Biochemist: The target is ATP synthase subunit delta from the Bacteroidota/Chlorobiota group.

Target sequence: MKVSAASLRYAKAWLGSVDSSKHAVLLEDVESVLSTLKESRELGLFIGSPIHENKVKMSVLKEIFESHVSADMMGLIELLVQKNRTGLLQDVCLAVKKQIRDDQGILDVFIDSSTPLSDEVLRSMISSLEKVTSKNVDPTLKVDELLIGGVRIQMGDQVIDGTLKAQLETLRSQLSHTV

Starting minibinder: MEGALRKVSEAIEKAKSVSNRAIIMLIIIKVMLRLEGRLIESEIQVLRDFAEYWRDKDPKLSRMLLELVAEVEKEQ

Predicted structure:
Amino acid sequence: MKVSAASLRYAKAWLGSVDSSKHAVLLEDVESVLSTLKESRELGLFIGSPIHENKVKMSVLKEIFESHVSADMMGLIELLVQKNRTGLLQDVCLAVKKQIRDDQGILDVFIDSSTPLSDEVLRSMISSLEKVTSKNVDPTLKVDELLIGGVRIQMGDQVIDGTLKAQLETLRSQLSHTV
Amino acid sequence: MEGALRKVSEAIEKAKSVSNRAIIMLIIIKVMLRLEGRLIESEIQVLRDFAEYWRDKDPKLSRMLLELVAEVEKEQ
């Protein structure tokens, strides 16, 4: 996940301004906004374009989101419009999601493989990661036939490439060292 | 822009049974027409691209998008 320092600051300030008991609702709101942006490239281009006035951007975003997200989420959207920072909306939402999931002890792991991984291998990888990080691993799997090294694992800022056996041994070594 | 606003509202109703992407794009168009009274060329081109995309998938929506473009170009 690549986000600007500004996006991190908005996410941190916003989460700090909302009671932690509401974080589950905020996570749902963030997912809704991210899903909408994924479905509509046109919306992302529109809110990121400097040629549209803030009044127009506010009206569009309210019409799309106001009845579908909490007042706290709509408040964040309105703040980004007022600050001329709607181009950051996706990145702010990603940062919020990561921070809430980190607080819940969930580690997002992205696994690319040249061929489908067996259930046994996948479970072994997840178990090893959970043991060392003390977090609940949430894997996202993708088969990429163009991948030369067999398996690639992304966990936060770390990227591990190589043969599956070498990757498992590297992970076991890293996990044993850091615990 | 009365005719164009009516046509975009009709297209939104049709798009509800077709695609969230189409609904979102048409909301942008509706707000632009309502608040600015016009569309710029890039927005008109988006409508044409959407009409082409749905030509074979939902011909009624495609025709409604082309009729919307025609109405916008006539009125501005």

Structural biologist: All structures and binding changes here are computational predictions rather than laboratory measurements.

Biochemist: What does valine do in place of the binder's Ile28?

Structural biologist: Ile28, in helix 2, rests against the target's Leu43 and Phe46. Valine is predicted to weaken binding, so the starting design remains our template. The variant has no reliable placement, but a side chain one carbon smaller probably fills this hydrophobic patch less well.

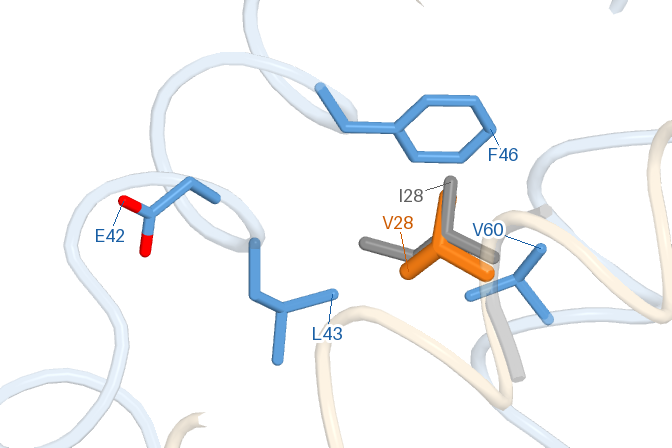
Valine (orange) in place of binder Ile28 (gray), with target Glu42, Leu43, Phe46 and Val60 in blue. Only one of the repeated predictions is pictured each time, with dashes for its possible hydrogen bonds; the description keeps to bonds found in a majority of the models.

Biochemist: And lysine in place of Phe50, in the binder's helix 3?

Structural biologist: The ring lies against the target's Glu42. Lysine is expected to reduce affinity sharply, and its contacts are uncertain. Although it could in principle pair with glutamate, the ring's broad surface may matter more.

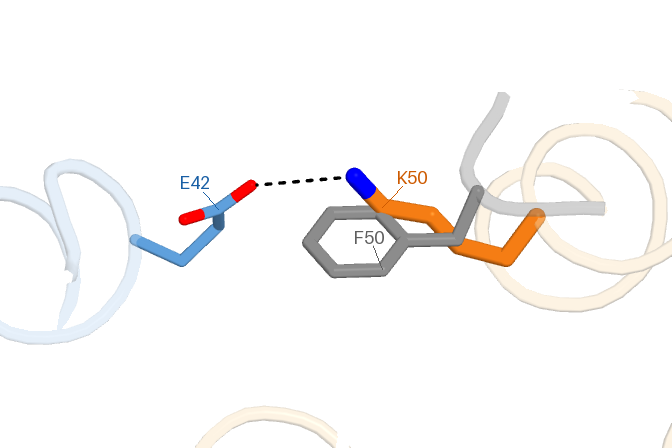
Lysine in place of binder Phe50, with target Glu42.

Biochemist: What about tyrosine in place of Phe50?

Structural biologist: That keeps a ring where phenylalanine meets the target's Glu42. It underperforms in silico, though less severely than lysine. No dependable pose emerges, so I can only suggest that the added hydroxyl is hard to accommodate.

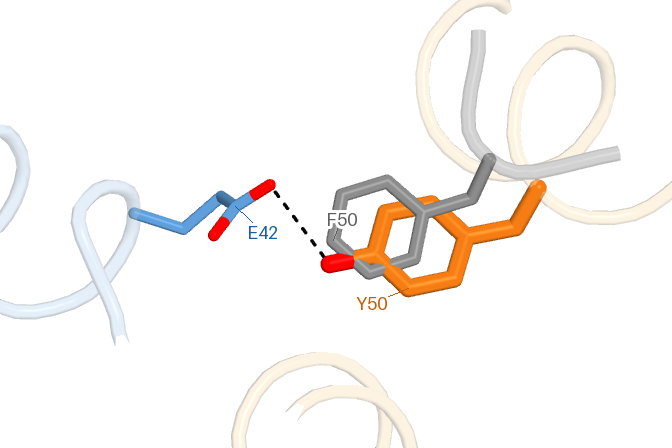
Tyrosine in place of binder Phe50, with target Glu42.

Biochemist: How does serine fare in place of the binder's Asn20?

Structural biologist: Asn20, in helix 2, only grazes the target's Glu39. The substitution is predicted to be harmless, with no real gain, and the template stays. Serine makes similarly faint contact, which may be why little changes, although the binder's Arg21 now sits near the target's like-charged Arg41.

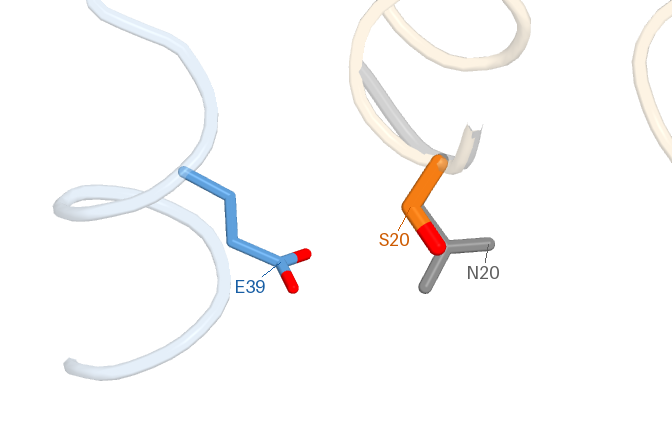
Serine in place of binder Asn20, with target Glu39.

Biochemist: And aspartate in place of the binder's Glu36?

Structural biologist: This helix 2 glutamate leans on the target's Val56, close to the negative charge of target Glu53. Aspartate is predicted to weaken binding. It hardly reaches Val56, suggesting that glutamate's extra methylene provides useful packing.

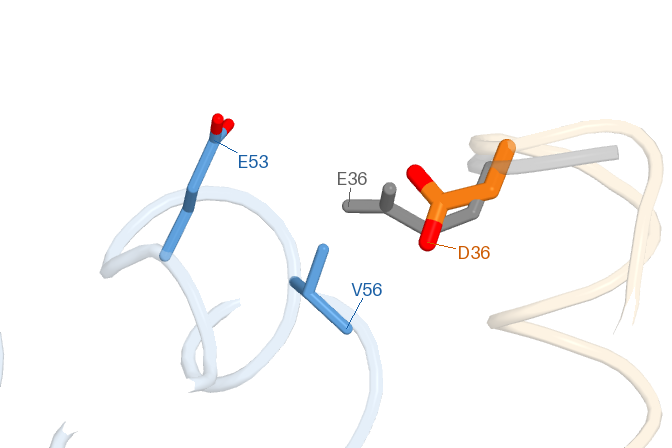
Aspartate in place of binder Glu36, with target Glu53 and Val56.

Biochemist: What happens with alanine in place of the binder's Val31?

Structural biologist: Val31, in helix 2, sits against the target's Ser59 and Val60. The variant outperforms in silico and becomes the template. Alanine only brushes those residues and target Val56, but the binder's Ile24 now reaches target Ile64, while its Ile27 and Ile28 both reach target Val60. A smaller side chain seems to let its neighbours settle closer.

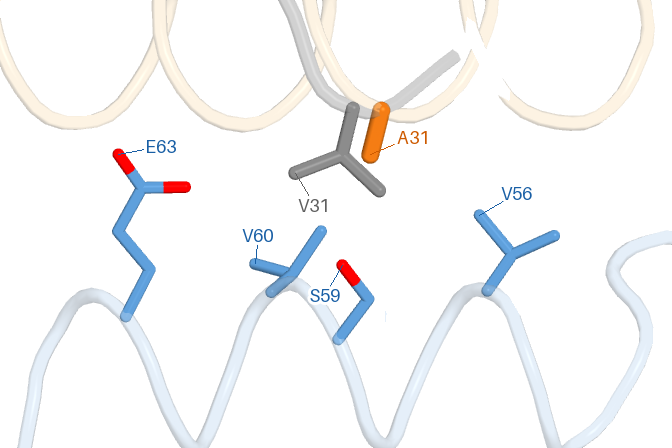
Alanine in place of binder Val31, with target Val56, Ser59, Val60 and Glu63.

Biochemist: On that template, what about valine in place of Phe50?

Structural biologist: This removes the ring that meets the target's Glu42, and is predicted to be very harmful. The binding geometry is unresolved, but hydrophobicity alone seems insufficient here, perhaps because valine lacks the ring's reach.

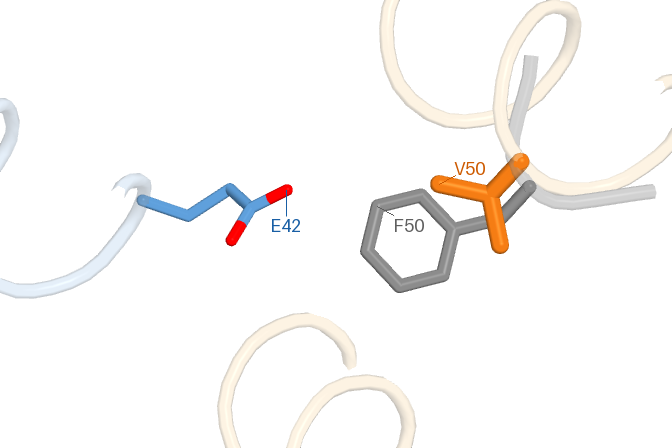
Valine in place of binder Phe50, with target Glu42.

Biochemist: And tyrosine in place of the binder's Ile28?

Structural biologist: Ile28 now nestles among the target's Leu43, Phe46 and Val60. Tyrosine is expected to reduce affinity greatly. The variant cannot be placed with confidence; a bulky ring with a polar tip plausibly fits this nonpolar patch poorly.

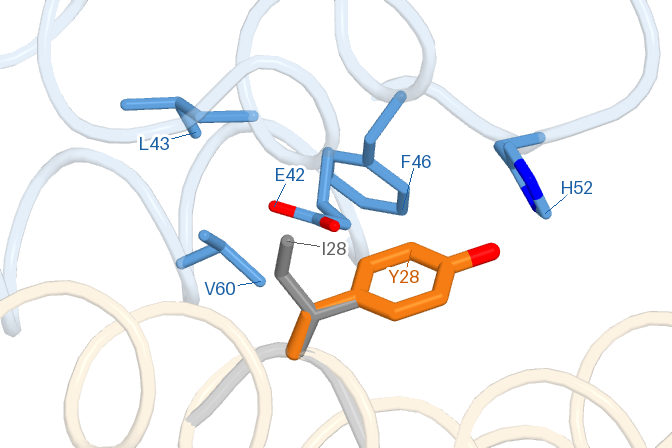
Tyrosine in place of binder Ile28, laid onto the template's pose, with target Glu42, Leu43, Phe46, His52 and Val60.

Biochemist: What does leucine do in place of Ile28?

Structural biologist: It offers isoleucine's volume to the same target patch of Leu43, Phe46 and Val60. It underperforms badly in silico, with no trustworthy pose. Taken with valine and tyrosine, this suggests that both size and branching matter here.

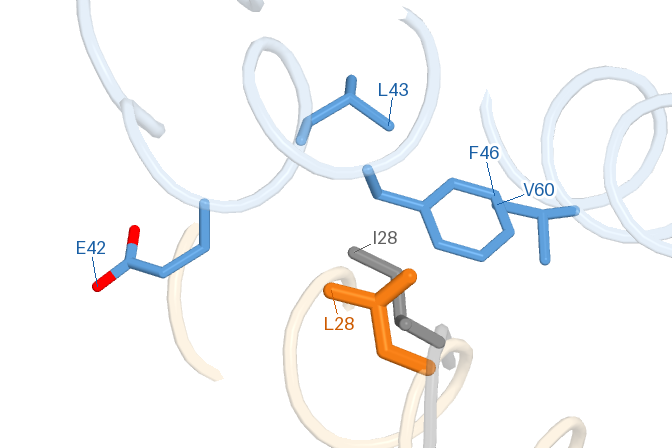
Leucine in place of binder Ile28, with target Glu42, Leu43, Phe46 and Val60.

Biochemist: How about threonine in place of the binder's Val46?

Structural biologist: Val46, in helix 3, makes glancing contact with the target's Glu42. Threonine is predicted to strengthen binding and joins Ala31 in the template. Its contact with Glu42 stays marginal, and the binder's Glu36 is again close to target Glu53. These contacts don't explain the gain, though a hydroxyl may suit the polar surroundings.

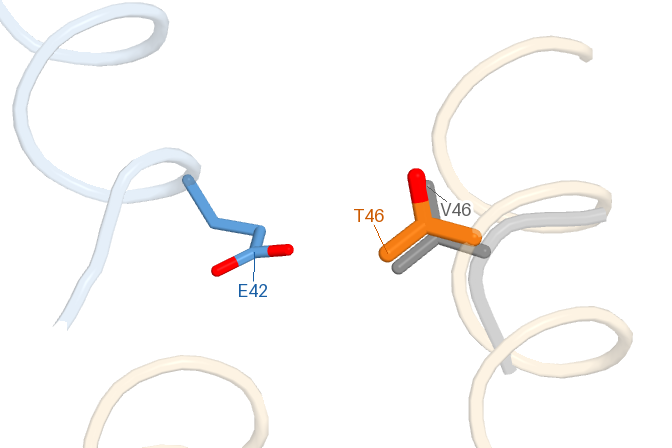
Threonine in place of binder Val46, with target Glu42.

Biochemist: With Thr46 in the binder, what does lysine do in place of Phe50?

Structural biologist: The ring still rests on the target's Glu42. Lysine is again predicted to weaken binding severely, leaving the pose uncertain. The nearby threonine apparently does nothing to make the ring dispensable.

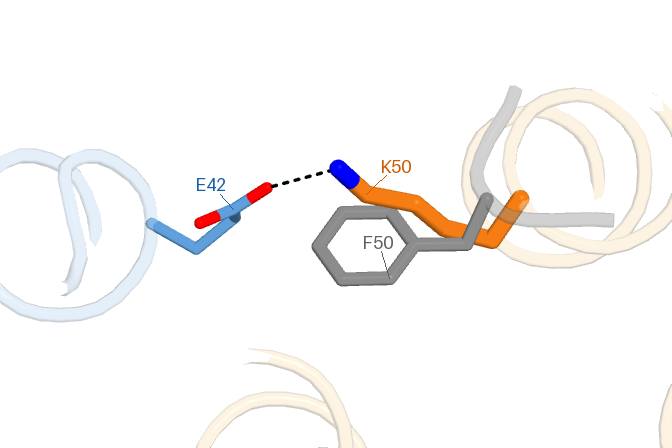
Lysine in place of binder Phe50, shown with target Glu42.

Biochemist: And methionine in place of the binder's Ile27?

Structural biologist: Ile27, in helix 2, fits against the target's Val60, Glu63 and Ile64. Methionine is predicted to be very harmful. There are no reliable contacts to inspect, but a flexible, unbranched chain may be a poor substitute for isoleucine's compact shape.

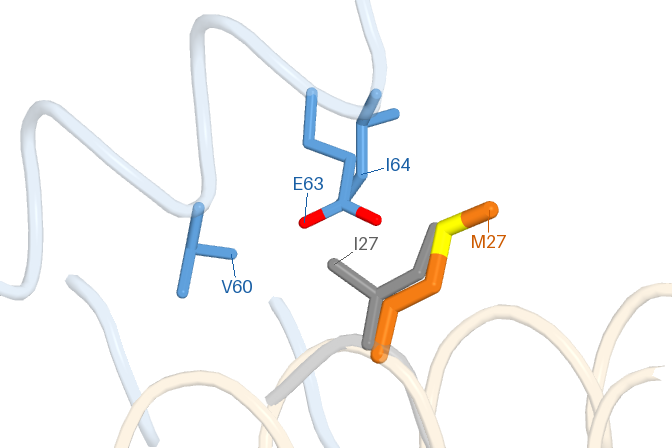
Methionine in place of binder Ile27, with target Val60, Glu63 and Ile64.

Biochemist: What about proline in place of the binder's Glu36?

Structural biologist: Glutamate touches the target's Val56 and lies near its Glu53. Proline is expected to reduce affinity sharply. It holds no stable target contact, and the binder also loses the packing of Ile28 with target Val60, that of Leu35 with target Lys55, and the hydrogen bond from Arg34 to target Ser59. Lacking a backbone amide hydrogen, proline may distort this end of helix 2.

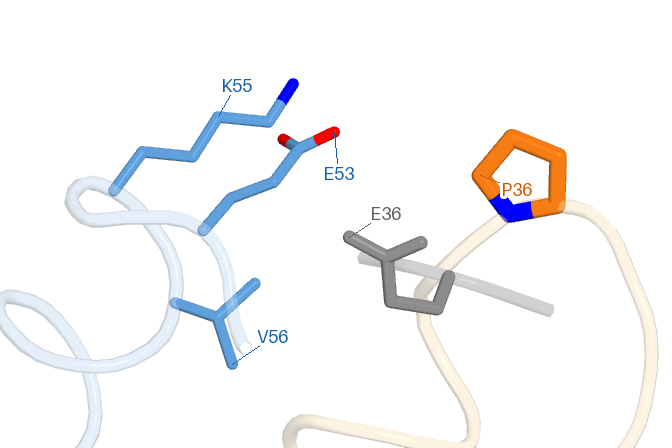
Proline in place of binder Glu36, with target Glu53, Lys55 and Val56.

Biochemist: And arginine in place of the binder's Asn20?

Structural biologist: Asparagine scarcely reaches the target's Glu39. Arginine is expected to enhance affinity, and the template takes it on alongside Ala31 and Thr46. It forms a salt bridge with target Glu39 and a hydrogen bond to target Thr36. Its length and positive charge probably supply what asparagine and serine cannot.

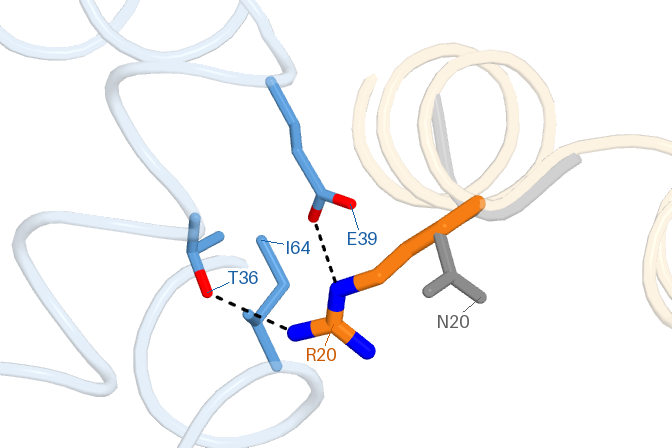
Arginine in place of binder Asn20, with target Thr36, Glu39 and Ile64.

Biochemist: How does leucine fare in place of the binder's Ile23?

Structural biologist: Ile23 is in helix 2 but has no consistent contact with the target. The variant performs about equally in silico and is not carried forward. Leucine also stays off the target, which probably explains the tolerance, though the binder's Arg20 adds packing against target Glu39.

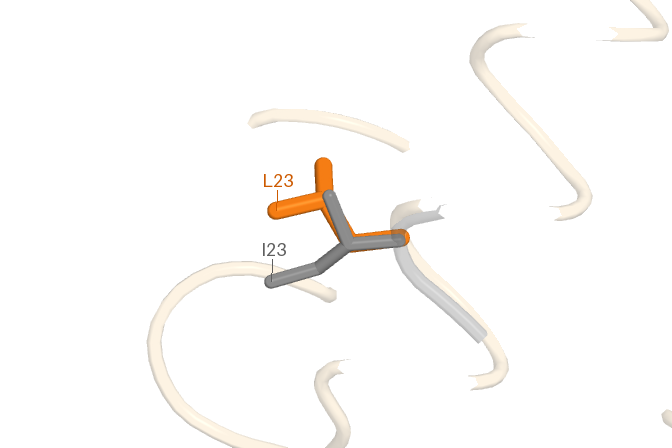
Leucine in place of binder Ile23, with no target residue close enough to draw.

Biochemist: What happens with tyrosine in place of the binder's Glu36?

Structural biologist: That removes the charge near the target's Glu53, along with the side chain resting on its Val56. The substitution is predicted to weaken binding greatly. Tyrosine finds no lasting partner, and the binder's Ile28 loses target Val60. The binder's Arg20 leaves target Thr36 and Glu39, instead hydrogen bonding to the target's Ile64 backbone and His68, and lying against that histidine. Such distant changes suggest that the whole binder shifts.

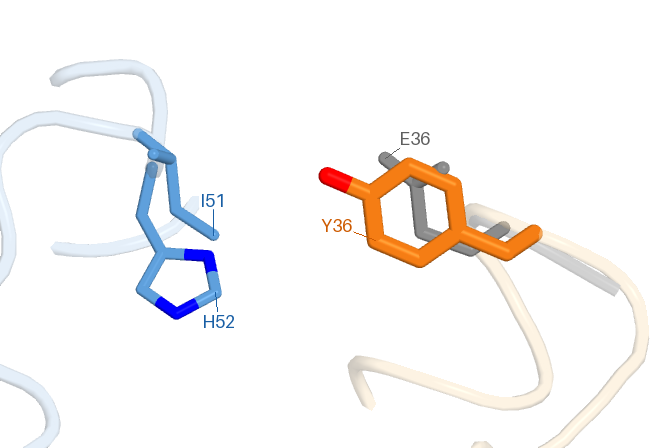
Tyrosine in place of binder Glu36, with the template laid onto the new pose and target Ile51 and His52 drawn.

Biochemist: And valine in place of the binder's Ile27?

Structural biologist: Isoleucine spans the target's Val60, Glu63 and Ile64. Valine underperforms by a wide margin in silico. It keeps the first two contacts but loses Ile64, so isoleucine's extra carbon probably matters. Given the methionine variant, length alone seems insufficient.

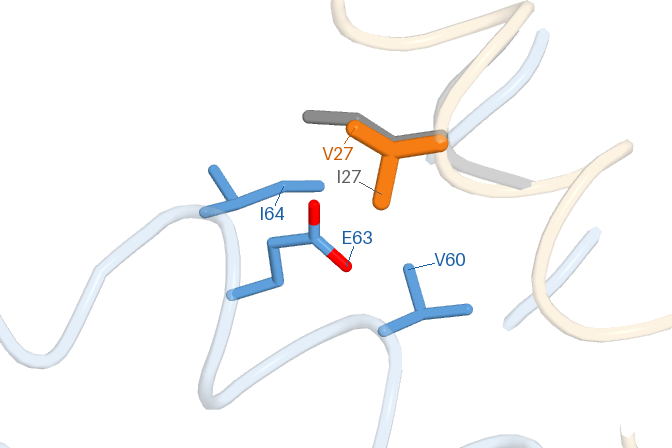
Valine in place of binder Ile27, with target Val60, Glu63 and Ile64.

Biochemist: What about asparagine in place of the binder's Arg34?

Structural biologist: In this template, Arg34 reaches from helix 2 to hydrogen bond with the target's Ser59. Asparagine is predicted to be harmful and is not kept. It makes no persistent target contact, presumably because it is too short, and new packing between the binder's Arg20 and target Glu39 does not compensate.

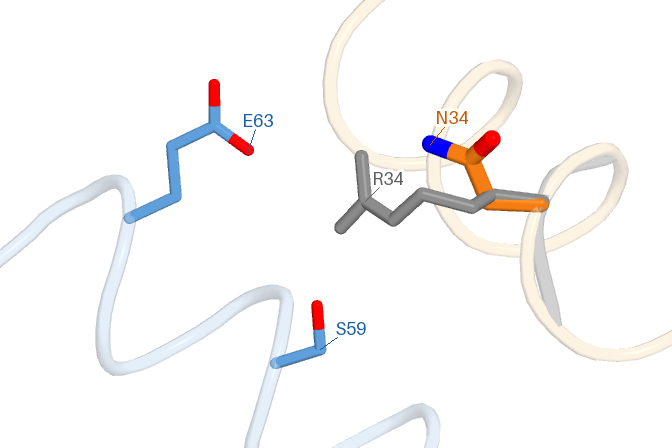
Asparagine in place of binder Arg34, with target Ser59 and Glu63.

Biochemist: Which design comes out best overall?

Structural biologist: The binder with arginine in place of Asn20, alanine in place of Val31 and threonine in place of Val46. It far outperforms the starting design in silico, and its interface is predicted with confidence.

Its sequence: MEGALRKVSEAIEKAKSVSRRAIIMLIIIKAMLRLEGRLIESEIQTLRDFAEYWRDKDPKLSRMLLELVAEVEKEQ

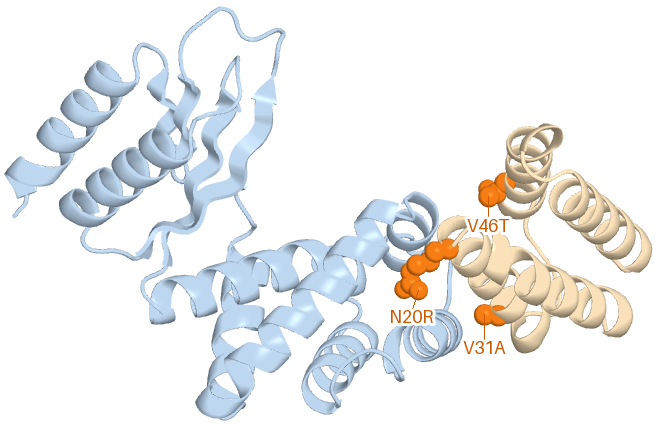
The whole final complex, with the target pale blue, the binder pale orange and side chains that differ from the start as orange spheres.

Biochemist: So what does this target want from a binder?

Structural biologist: The predictions favor a closely fitted hydrophobic face on helix 2, where the binder's Ile24, Ile27 and Ile28 cover the target's Leu43, Phe46, Val60 and Ile64. Isoleucine is preferred to every alternative tried at 27 and 28, and a small alanine at 31 appears to give them room. The binder's Met32 extends this face to target His52, and its Leu35 to target Lys55 and Val56.

Around that core, they favor long, charged binder side chains: Arg20 for target Thr36 and Glu39, Arg34 for target Ser59, and Glu36 against target Val56, despite the like charge nearby. The binder's Arg21 and Lys30 form salt bridges with target Glu42 and Glu63 respectively, though, like positions 24, 32 and 35, they are not varied here. On helix 3, the preference is for phenylalanine at 50 and threonine at 46, both beside target Glu42.

The predictions argue against reshaping the binder's isoleucines at 27 and 28, even conservatively, replacing its Phe50, shortening its Arg34, or trading its Glu36 for aspartate, proline or tyrosine.